# Reading a minibinder interface on a DUF2442 protein

The starting design is a 92-residue minibinder that rests a helix and a strand against its target, a bacterial DUF2442 domain-containing protein. All structures and binding effects here are inferred by computation, not observed.

Target sequence: MNTLAKKVEYEPVAKKIDFTNDFLCLELTDGREIRVPLEFYPRLKKATKRQREKYEIFGMGASIHWPEIDEDLSVEGIVAGRPSRF

Starting binder sequence: SEMEEIKREIIEDFEELREKVREVAEEKGVSEEHRKLLDRLVELMKQEAIREAEKKGKPINIEFILLFDPEEKAKYAGMIFQARRPGEKPNQ

Predicted starting complex, target first:
């Protein structure tokens, strides 16, 4: 029995990126919102507004690259990353 | 008020989360420096969740994500928010 599985292209991807003093803020295509603490991304935390605004979105929103600070972020990796089992 | 009850639920959920994060950090031997960082991040995320609930005017579902890298540092701490649909139960 063969079931047609949804492909990566139906996974939520970033459609909007913004920053606060403490967070990288993502809005996903499925309506979920992600807050990522900048403390874990020191190059982004130290970056200027211009450097943060210069980003490239790849894979229809699945990956984000900041060329001036050589930082990469996988939205798929964050969403698919599992919490540590407690 | 209804909003105050929503905030109280968030506060209680995050206190439970804080205790669980402390337990895992102790089990994994996380340094004192990073344990203090994790405590501060939990507080920051709690305040952000409260702010978002106020903005949306309704309960929100929250998923907290914490990943460790091979050097036993927290790799990600983050939250995923979604407005709760009418009648939908809270996430665990």
């Amino acid at each position: 029995m063969n079931t047609l599985a949804k492909k990566v292209e139906y996974e939520p991807v970033a459609k909007k990126i913004d920053f606060t003093n403490d967070f990288l803020c993502l809005e996903l295509t499925d309506g979920r919102e992600i807050r990522v603490p900048l403390e874990f991304y020191p190059r982004l935390k130290k970056a200027t507004k211009r450097q943060r605004e210069k980003y490239e979105i790849f894979g229809m929103g699945a990956s984000i690259h900041w060329p001036e600070i050589d930082e990469d972020l996988s939205v798929e990796g964050i969403v698919a990353g599992r919490p540590s089992r407690f | 008020s209804e909003m105050e009850e929503i905030k109280r639920e968030i506060i209680e959920d995050f206190e439970e989360l804080r205790e669980k994060v402390r337990e895992v950090a102790e089990e994994k031997g996380v340094s004192e420096e990073h344990r203090k960082l994790l405590d501060r991040l939990v507080e920051l995320m709690k305040q952000e969740a409260i702010r978002e609930a106020e903005k949306k005017g309704k309960p929100i579902n929250i998923e907290f994500i914490l990943l460790f890298d091979p050097e036993e540092k927290a790799k990600y701490a983050g939250m995923i928010f979604q407005a709760r649909r009418p009648g939908e139960k809270p996430n665990q």

Binder strand 2 pairs with a target strand, M79 and F81 forming backbone hydrogen bonds to target R35 and E33. Nearby, binder I80 meets target R32 and I34, A77 meets F40, and Y76 meets Y41 and I78.

From binder helix 2, L41, L44 and M45 cover a patch made of target D22, F23, P37 and F40. The helix also forms salt bridges: binder R40 to target E39, E48 and E52 to R35, and K56 to E33.

## 1. E48R and L67F

If E48R and L67F are introduced into the binder, predicted binding weakens sharply. Originally, binder E48 lies against target F23 and pairs with R35, while L67 on strand 1 touches target R82. The variant cannot be placed reliably. Repulsion between the new arginine and target R35 is a plausible cause, although the swaps are not separated.

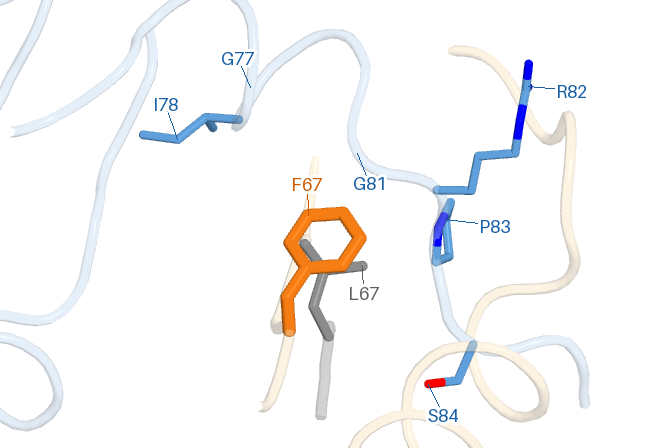
L67F, laid onto the earlier pose near target G81, R82 and P83, with the old side chain gray, the new one orange and target residues blue. These views use one predicted model apiece and draw its polar contacts as dashes; only those that persist from model to model count as bonds in the text.

## 2. E48W and E52G

Per the model, binding after E48W and E52G moves far below that of the start. Both binder glutamates bridge to target R35 beforehand, and afterwards no dependable pose emerges. Neither replacement carries a charge. Tryptophan also adds bulk and glycine tends to loosen helices, so several effects may combine.

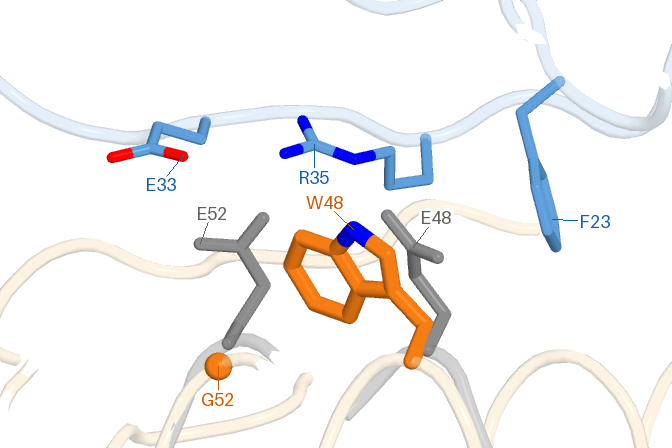
E48W and E52G, laid onto the earlier pose beside target F23, E33 and R35.

## 3. E48V and E52D

For the E48V and E52D variant, the computed strength of binding shrinks greatly. Again the binder's position is uncertain. Valine cannot form a salt bridge with target R35, and aspartate keeps its charge on a shorter side chain. Merely leaving an acid in the neighborhood appears insufficient.

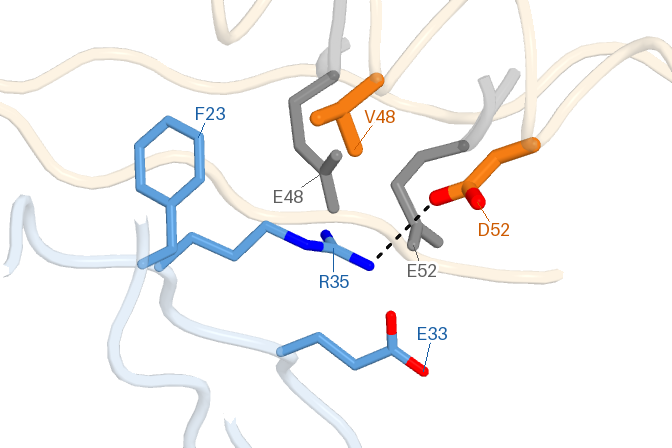
E48V and E52D with target F23, E33 and R35.

## 4. F68Y

In silico, F68Y should not appreciably alter affinity for the target. This binder position on strand 1 makes no lasting contact with either ring in place, so the added hydroxyl presumably has little to act on. The start remains the best design so far.

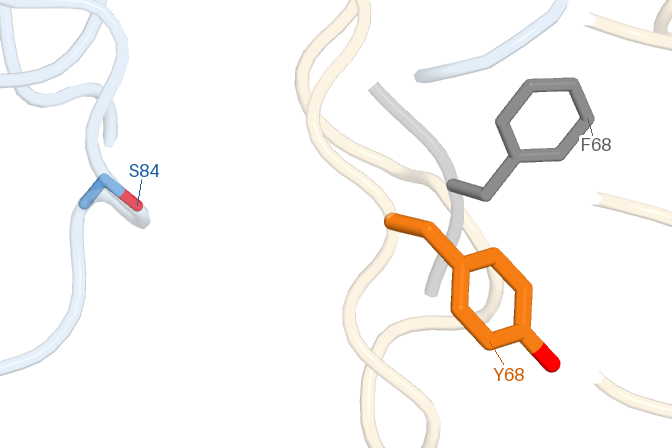
F68Y with target S84.

## 5. F64Y

If F64Y is introduced, binding is expected to stay about the same. Neither residue at this strand 1 position consistently reaches the target. Elsewhere, binder I65 meets target V79, and Y76 gains contact with target G81 and a hydrogen bond to the I78 backbone, while binder R40 loses its bridge to E39. These changes may offset one another, and the swap is not kept.

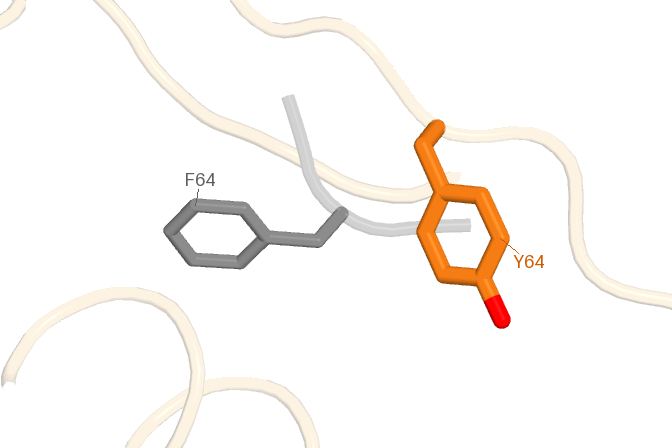
F64Y, with no target residue near enough to draw.

## 6. F81Y

Per the model, binding after F81Y moves neither up nor down to any real extent. Tyrosine preserves the backbone bond to target E33 and the contact with R35, and adds hydrogen bonds to both. Binder Y76 also reaches target F40, but the bridge from binder R40 to target E39 disappears. New hydrogen bonds often just replace bonds to water, which may be why they bring no gain here. The swap is set aside.

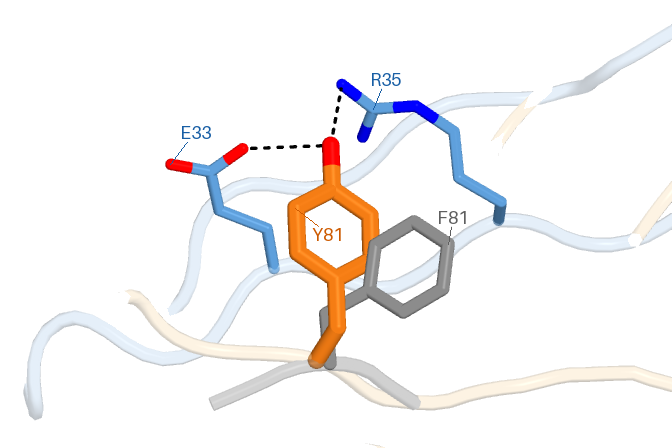
F81Y with target E33 and R35.

## 7. I60L and F81L

For the I60L and F81L variant, the predicted strength of binding grows. Binder position 60, on strand 1, has no regular target partner before or after. At 81, leucine keeps the backbone bond to target E33 and still leans on R35, so an aromatic ring seems unnecessary. The contacts do not explain the gain, and neither swap can take the credit alone. Both are carried forward as the best design so far.

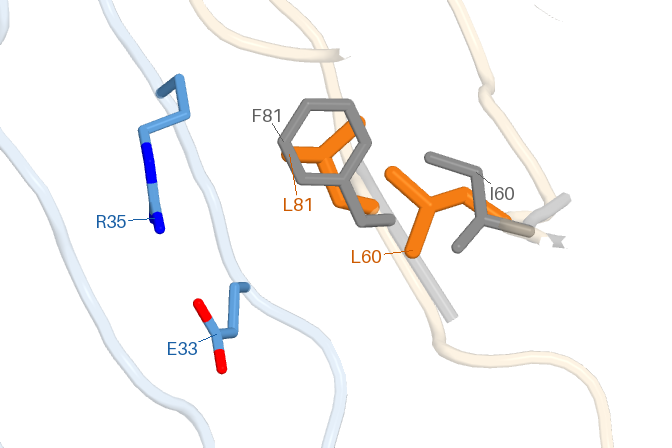
F81L and I60L, with target E33 and R35.

## 8. A77V

In silico, A77V should raise affinity for the target substantially. Both side chains sit against target F40, but valine offers that ring more nonpolar surface, and its branched shape suits a strand. Binder I65 also gains contact with target V79, while binder Y76 reaches G81 and hydrogen-bonds to Y41. A reasonable inference is that valine helps seat this whole region. A77V joins the best design so far.

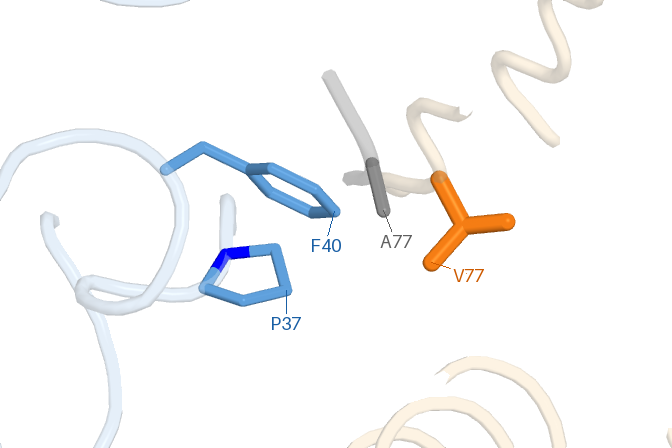
A77V with target P37 and F40.

## 9. I65L and Y76N

If I65L and Y76N are introduced, modelled binding weakens greatly. In the best design so far, binder Y76 nestles among target V36, F40, Y41, G81 and P83, with hydrogen bonds to Y41 and the I78 backbone. Asparagine retains only P83.

The binder also changes position. Its residue 65 spreads from target V79 to I34, V36 and I78, strand 1 makes backbone bonds to target E33 and R35, and binder L44 leaves target F23. The new contacts probably reflect a poorer arrangement overall, and neither swap is kept.

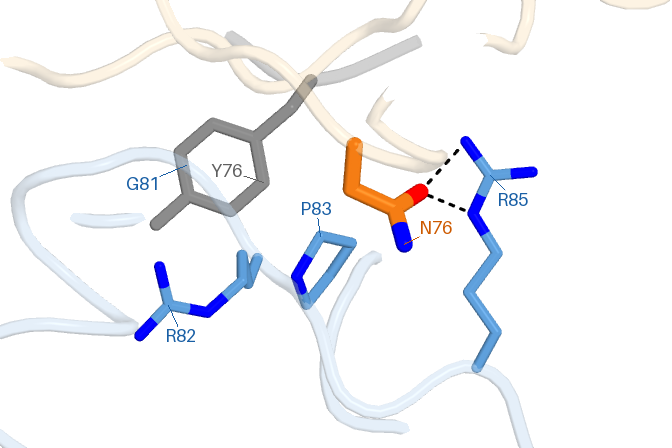
Y76N, with the old binder laid onto the new pose, near target G81, R82, P83 and R85.

## 10. L44I

Per the model, binding after L44I stays roughly level with the best design so far. From binder helix 2, both isomers touch target D22 and F23. The site seems to tolerate either branching pattern, and leucine stays.

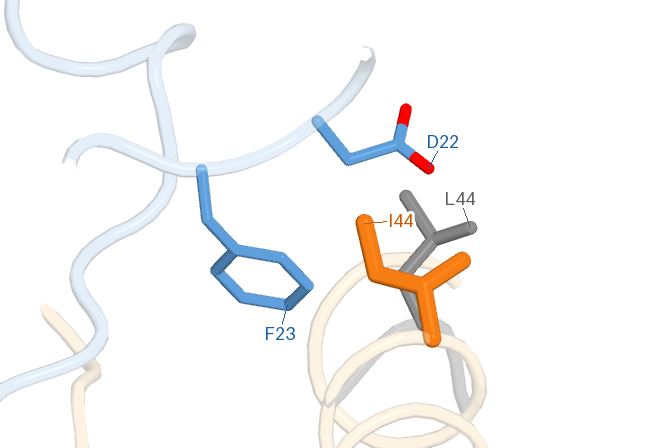
L44I with target D22 and F23.

## 11. L37K and I65L

For the L37K and I65L variant, the computed strength of binding persists. On helix 2, lysine turns a simple contact with target E39 into a salt bridge, while leucine at 65 still meets target V79. The cost of stripping water from the charges may cancel the bridge's benefit. Neither swap is kept, but the tolerance of I65L here points to Y76N as the likelier problem in variant 9.

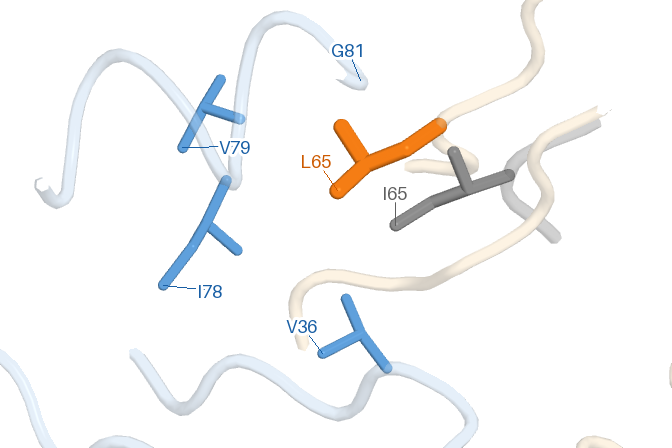
I65L with target V36, I78, V79 and G81.

## 12. I65H

In silico, I65H should lower affinity severely. Binder residue 65 gives up target V79, instead touching G81 and hydrogen-bonding to the I78 backbone. The binder shifts, and its Y76 loses target V36, G81 and the hydrogen bond to Y41. Histidine's rigid, polar ring may fit poorly where an aliphatic chain sits comfortably. Isoleucine stays.

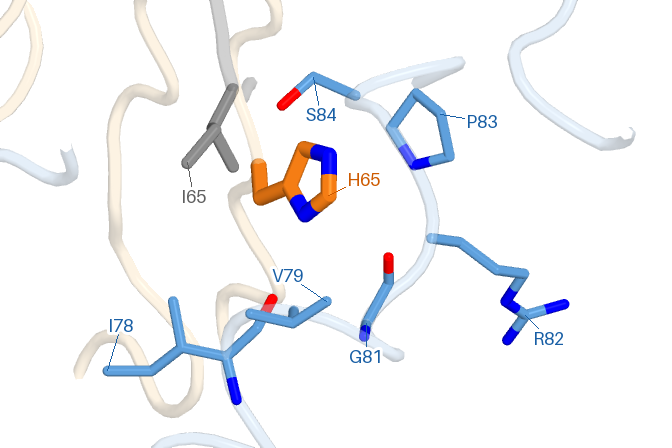
I65H with target I78, V79, G81 and their neighbors.

## 13. E52Q and Y76E

If E52Q and Y76E are introduced, binding is predicted to weaken drastically. No trustworthy pose remains to inspect. Glutamine removes the like-charge pairing of binder E52 with target E33, but also its salt bridge to R35. Glutamate at 76 would put a charge in the largely nonpolar site around target V36 and F40. Either could contribute, and both are dropped.

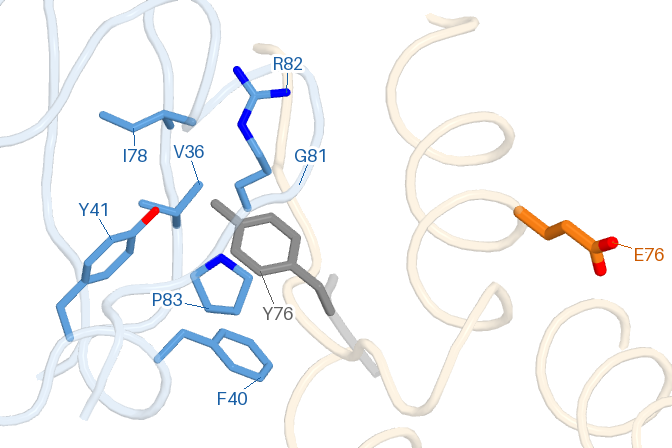
Y76E, laid onto the earlier pose among target V36, F40, Y41, I78 and P83.

## 14. E48K

Per the model, binding after E48K moves steeply downward from the best design so far. The original glutamate rests on target F23 and pairs with R35, whereas the lysine variant has no reliable placement. This swap isolates binder position 48. Together with variants 1 to 3, it suggests that a negative charge facing target R35 helps anchor the helix. Glutamate stays.

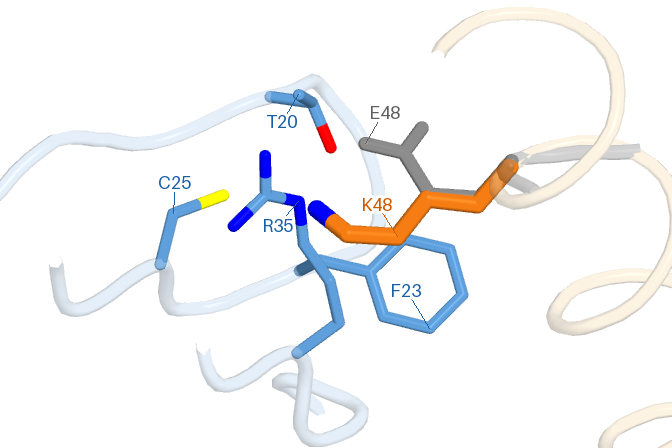
E48K, laid onto the earlier pose near target T20, F23, C25 and R35.

## 15. Y76L

For the Y76L variant, the predicted strength of binding shrinks. Leucine holds on to target F40 but loses the tyrosine's other neighbors and its hydrogen bonds. The decline is milder than in the variants carrying asparagine or glutamate here, although those include second swaps. A smaller nonpolar side chain seems to do part of the ring's job, and tyrosine is retained.

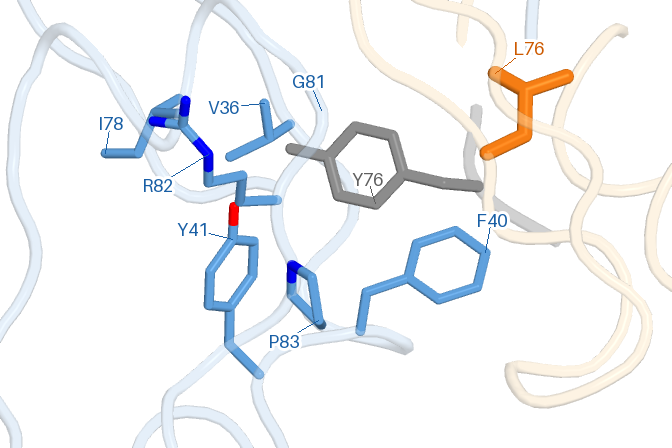
Y76L with target V36, F40, Y41, I78 and P83.

## 16. I65N and Y76L

In silico, I65N with Y76L should lower affinity for the target. Binder N65 trades contact with target V79 for a hydrogen bond to the I78 backbone. Binder L76 only grazes target P37 and F40, while its neighbor K75 settles against F40. Y76L alone also lowers predicted binding, so asparagine's share is unclear, and polarity by itself may not explain the larger drop with I65H. Neither swap is kept.

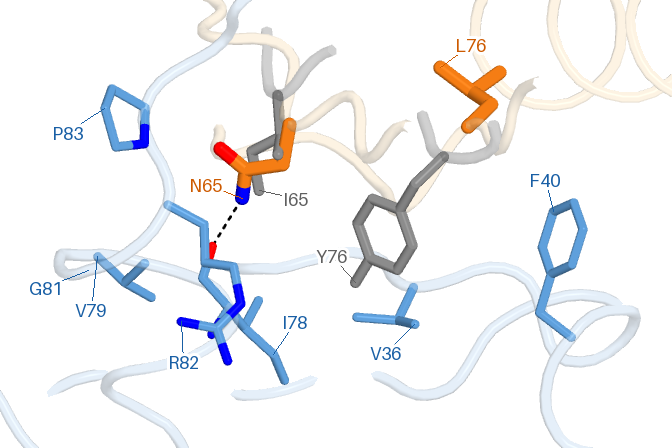
Y76L and I65N with target V36, F40, I78 and V79.

## 17. K75L

If K75L is introduced, binding is expected to improve. On binder strand 2, lysine and leucine alike only brush target F40. Binder L67 gains contact with target R82, while Y76 loses target V36, G81 and its hydrogen bond to Y41. These contacts give no clear reason for the improvement. The swap is carried forward.

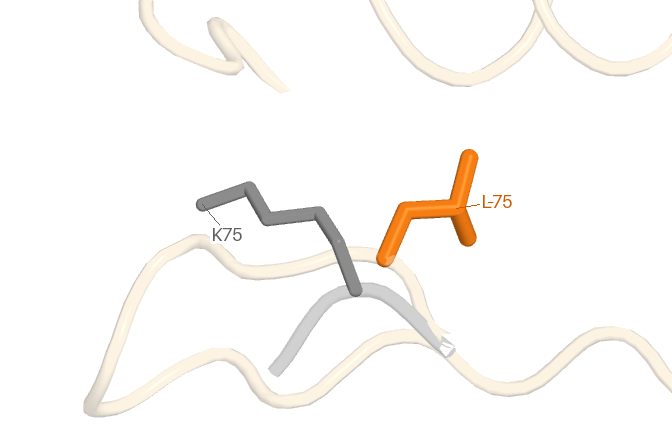
K75L, with no target residue near enough to draw.

## The resulting design and what the target wants

The best design overall is variant 17, which carries I60L, K75L, A77V and F81L. It is predicted to bind far better than the start, and its interface is modelled with confidence.

Final binder sequence: SEMEEIKREIIEDFEELREKVREVAEEKGVSEEHRKLLDRLVELMKQEAIREAEKKGKPLNIEFILLFDPEEKALYVGMILQARRPGEKPNQ

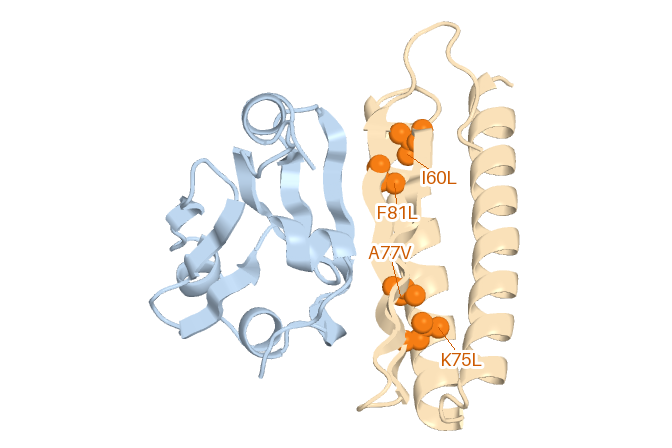
The whole final complex, with the target pale blue, the binder pale orange and the side chains changed by I60L, K75L, A77V and F81L as orange spheres.

The predictions favor a binder that pairs a strand with the target's E33 to R35 segment and lays a helix alongside. Binder positions 79 and 81 supply the backbone bonds, with leucine or an aromatic residue accepted at 81, and I80 covers target I34. On the helix, nonpolar L41, L44 and M45 cover target F23, P37 and F40. Glutamate is favored at binder position 48, opposite target R35, since every variant replacing it fares far worse. Binder E52 and K56 add salt bridges, but neither is tested alone.

Near target F40 and V79, the predictions favor tyrosine at binder position 76 and isoleucine or leucine at 65. The tyrosine's large ring may matter more than its hydrogen bonds, which do not persist in the final model. Valine is favored over alanine at 77 and leucine over lysine at 75, perhaps indirectly, as neither is a firm contact in that model.

The changes to avoid, on these predictions, are a positive charge or loss of the acid at 48, a smaller or charged side chain at 76, and histidine at 65. Extra hydrogen bonds or salt bridges do not by themselves raise predicted affinity.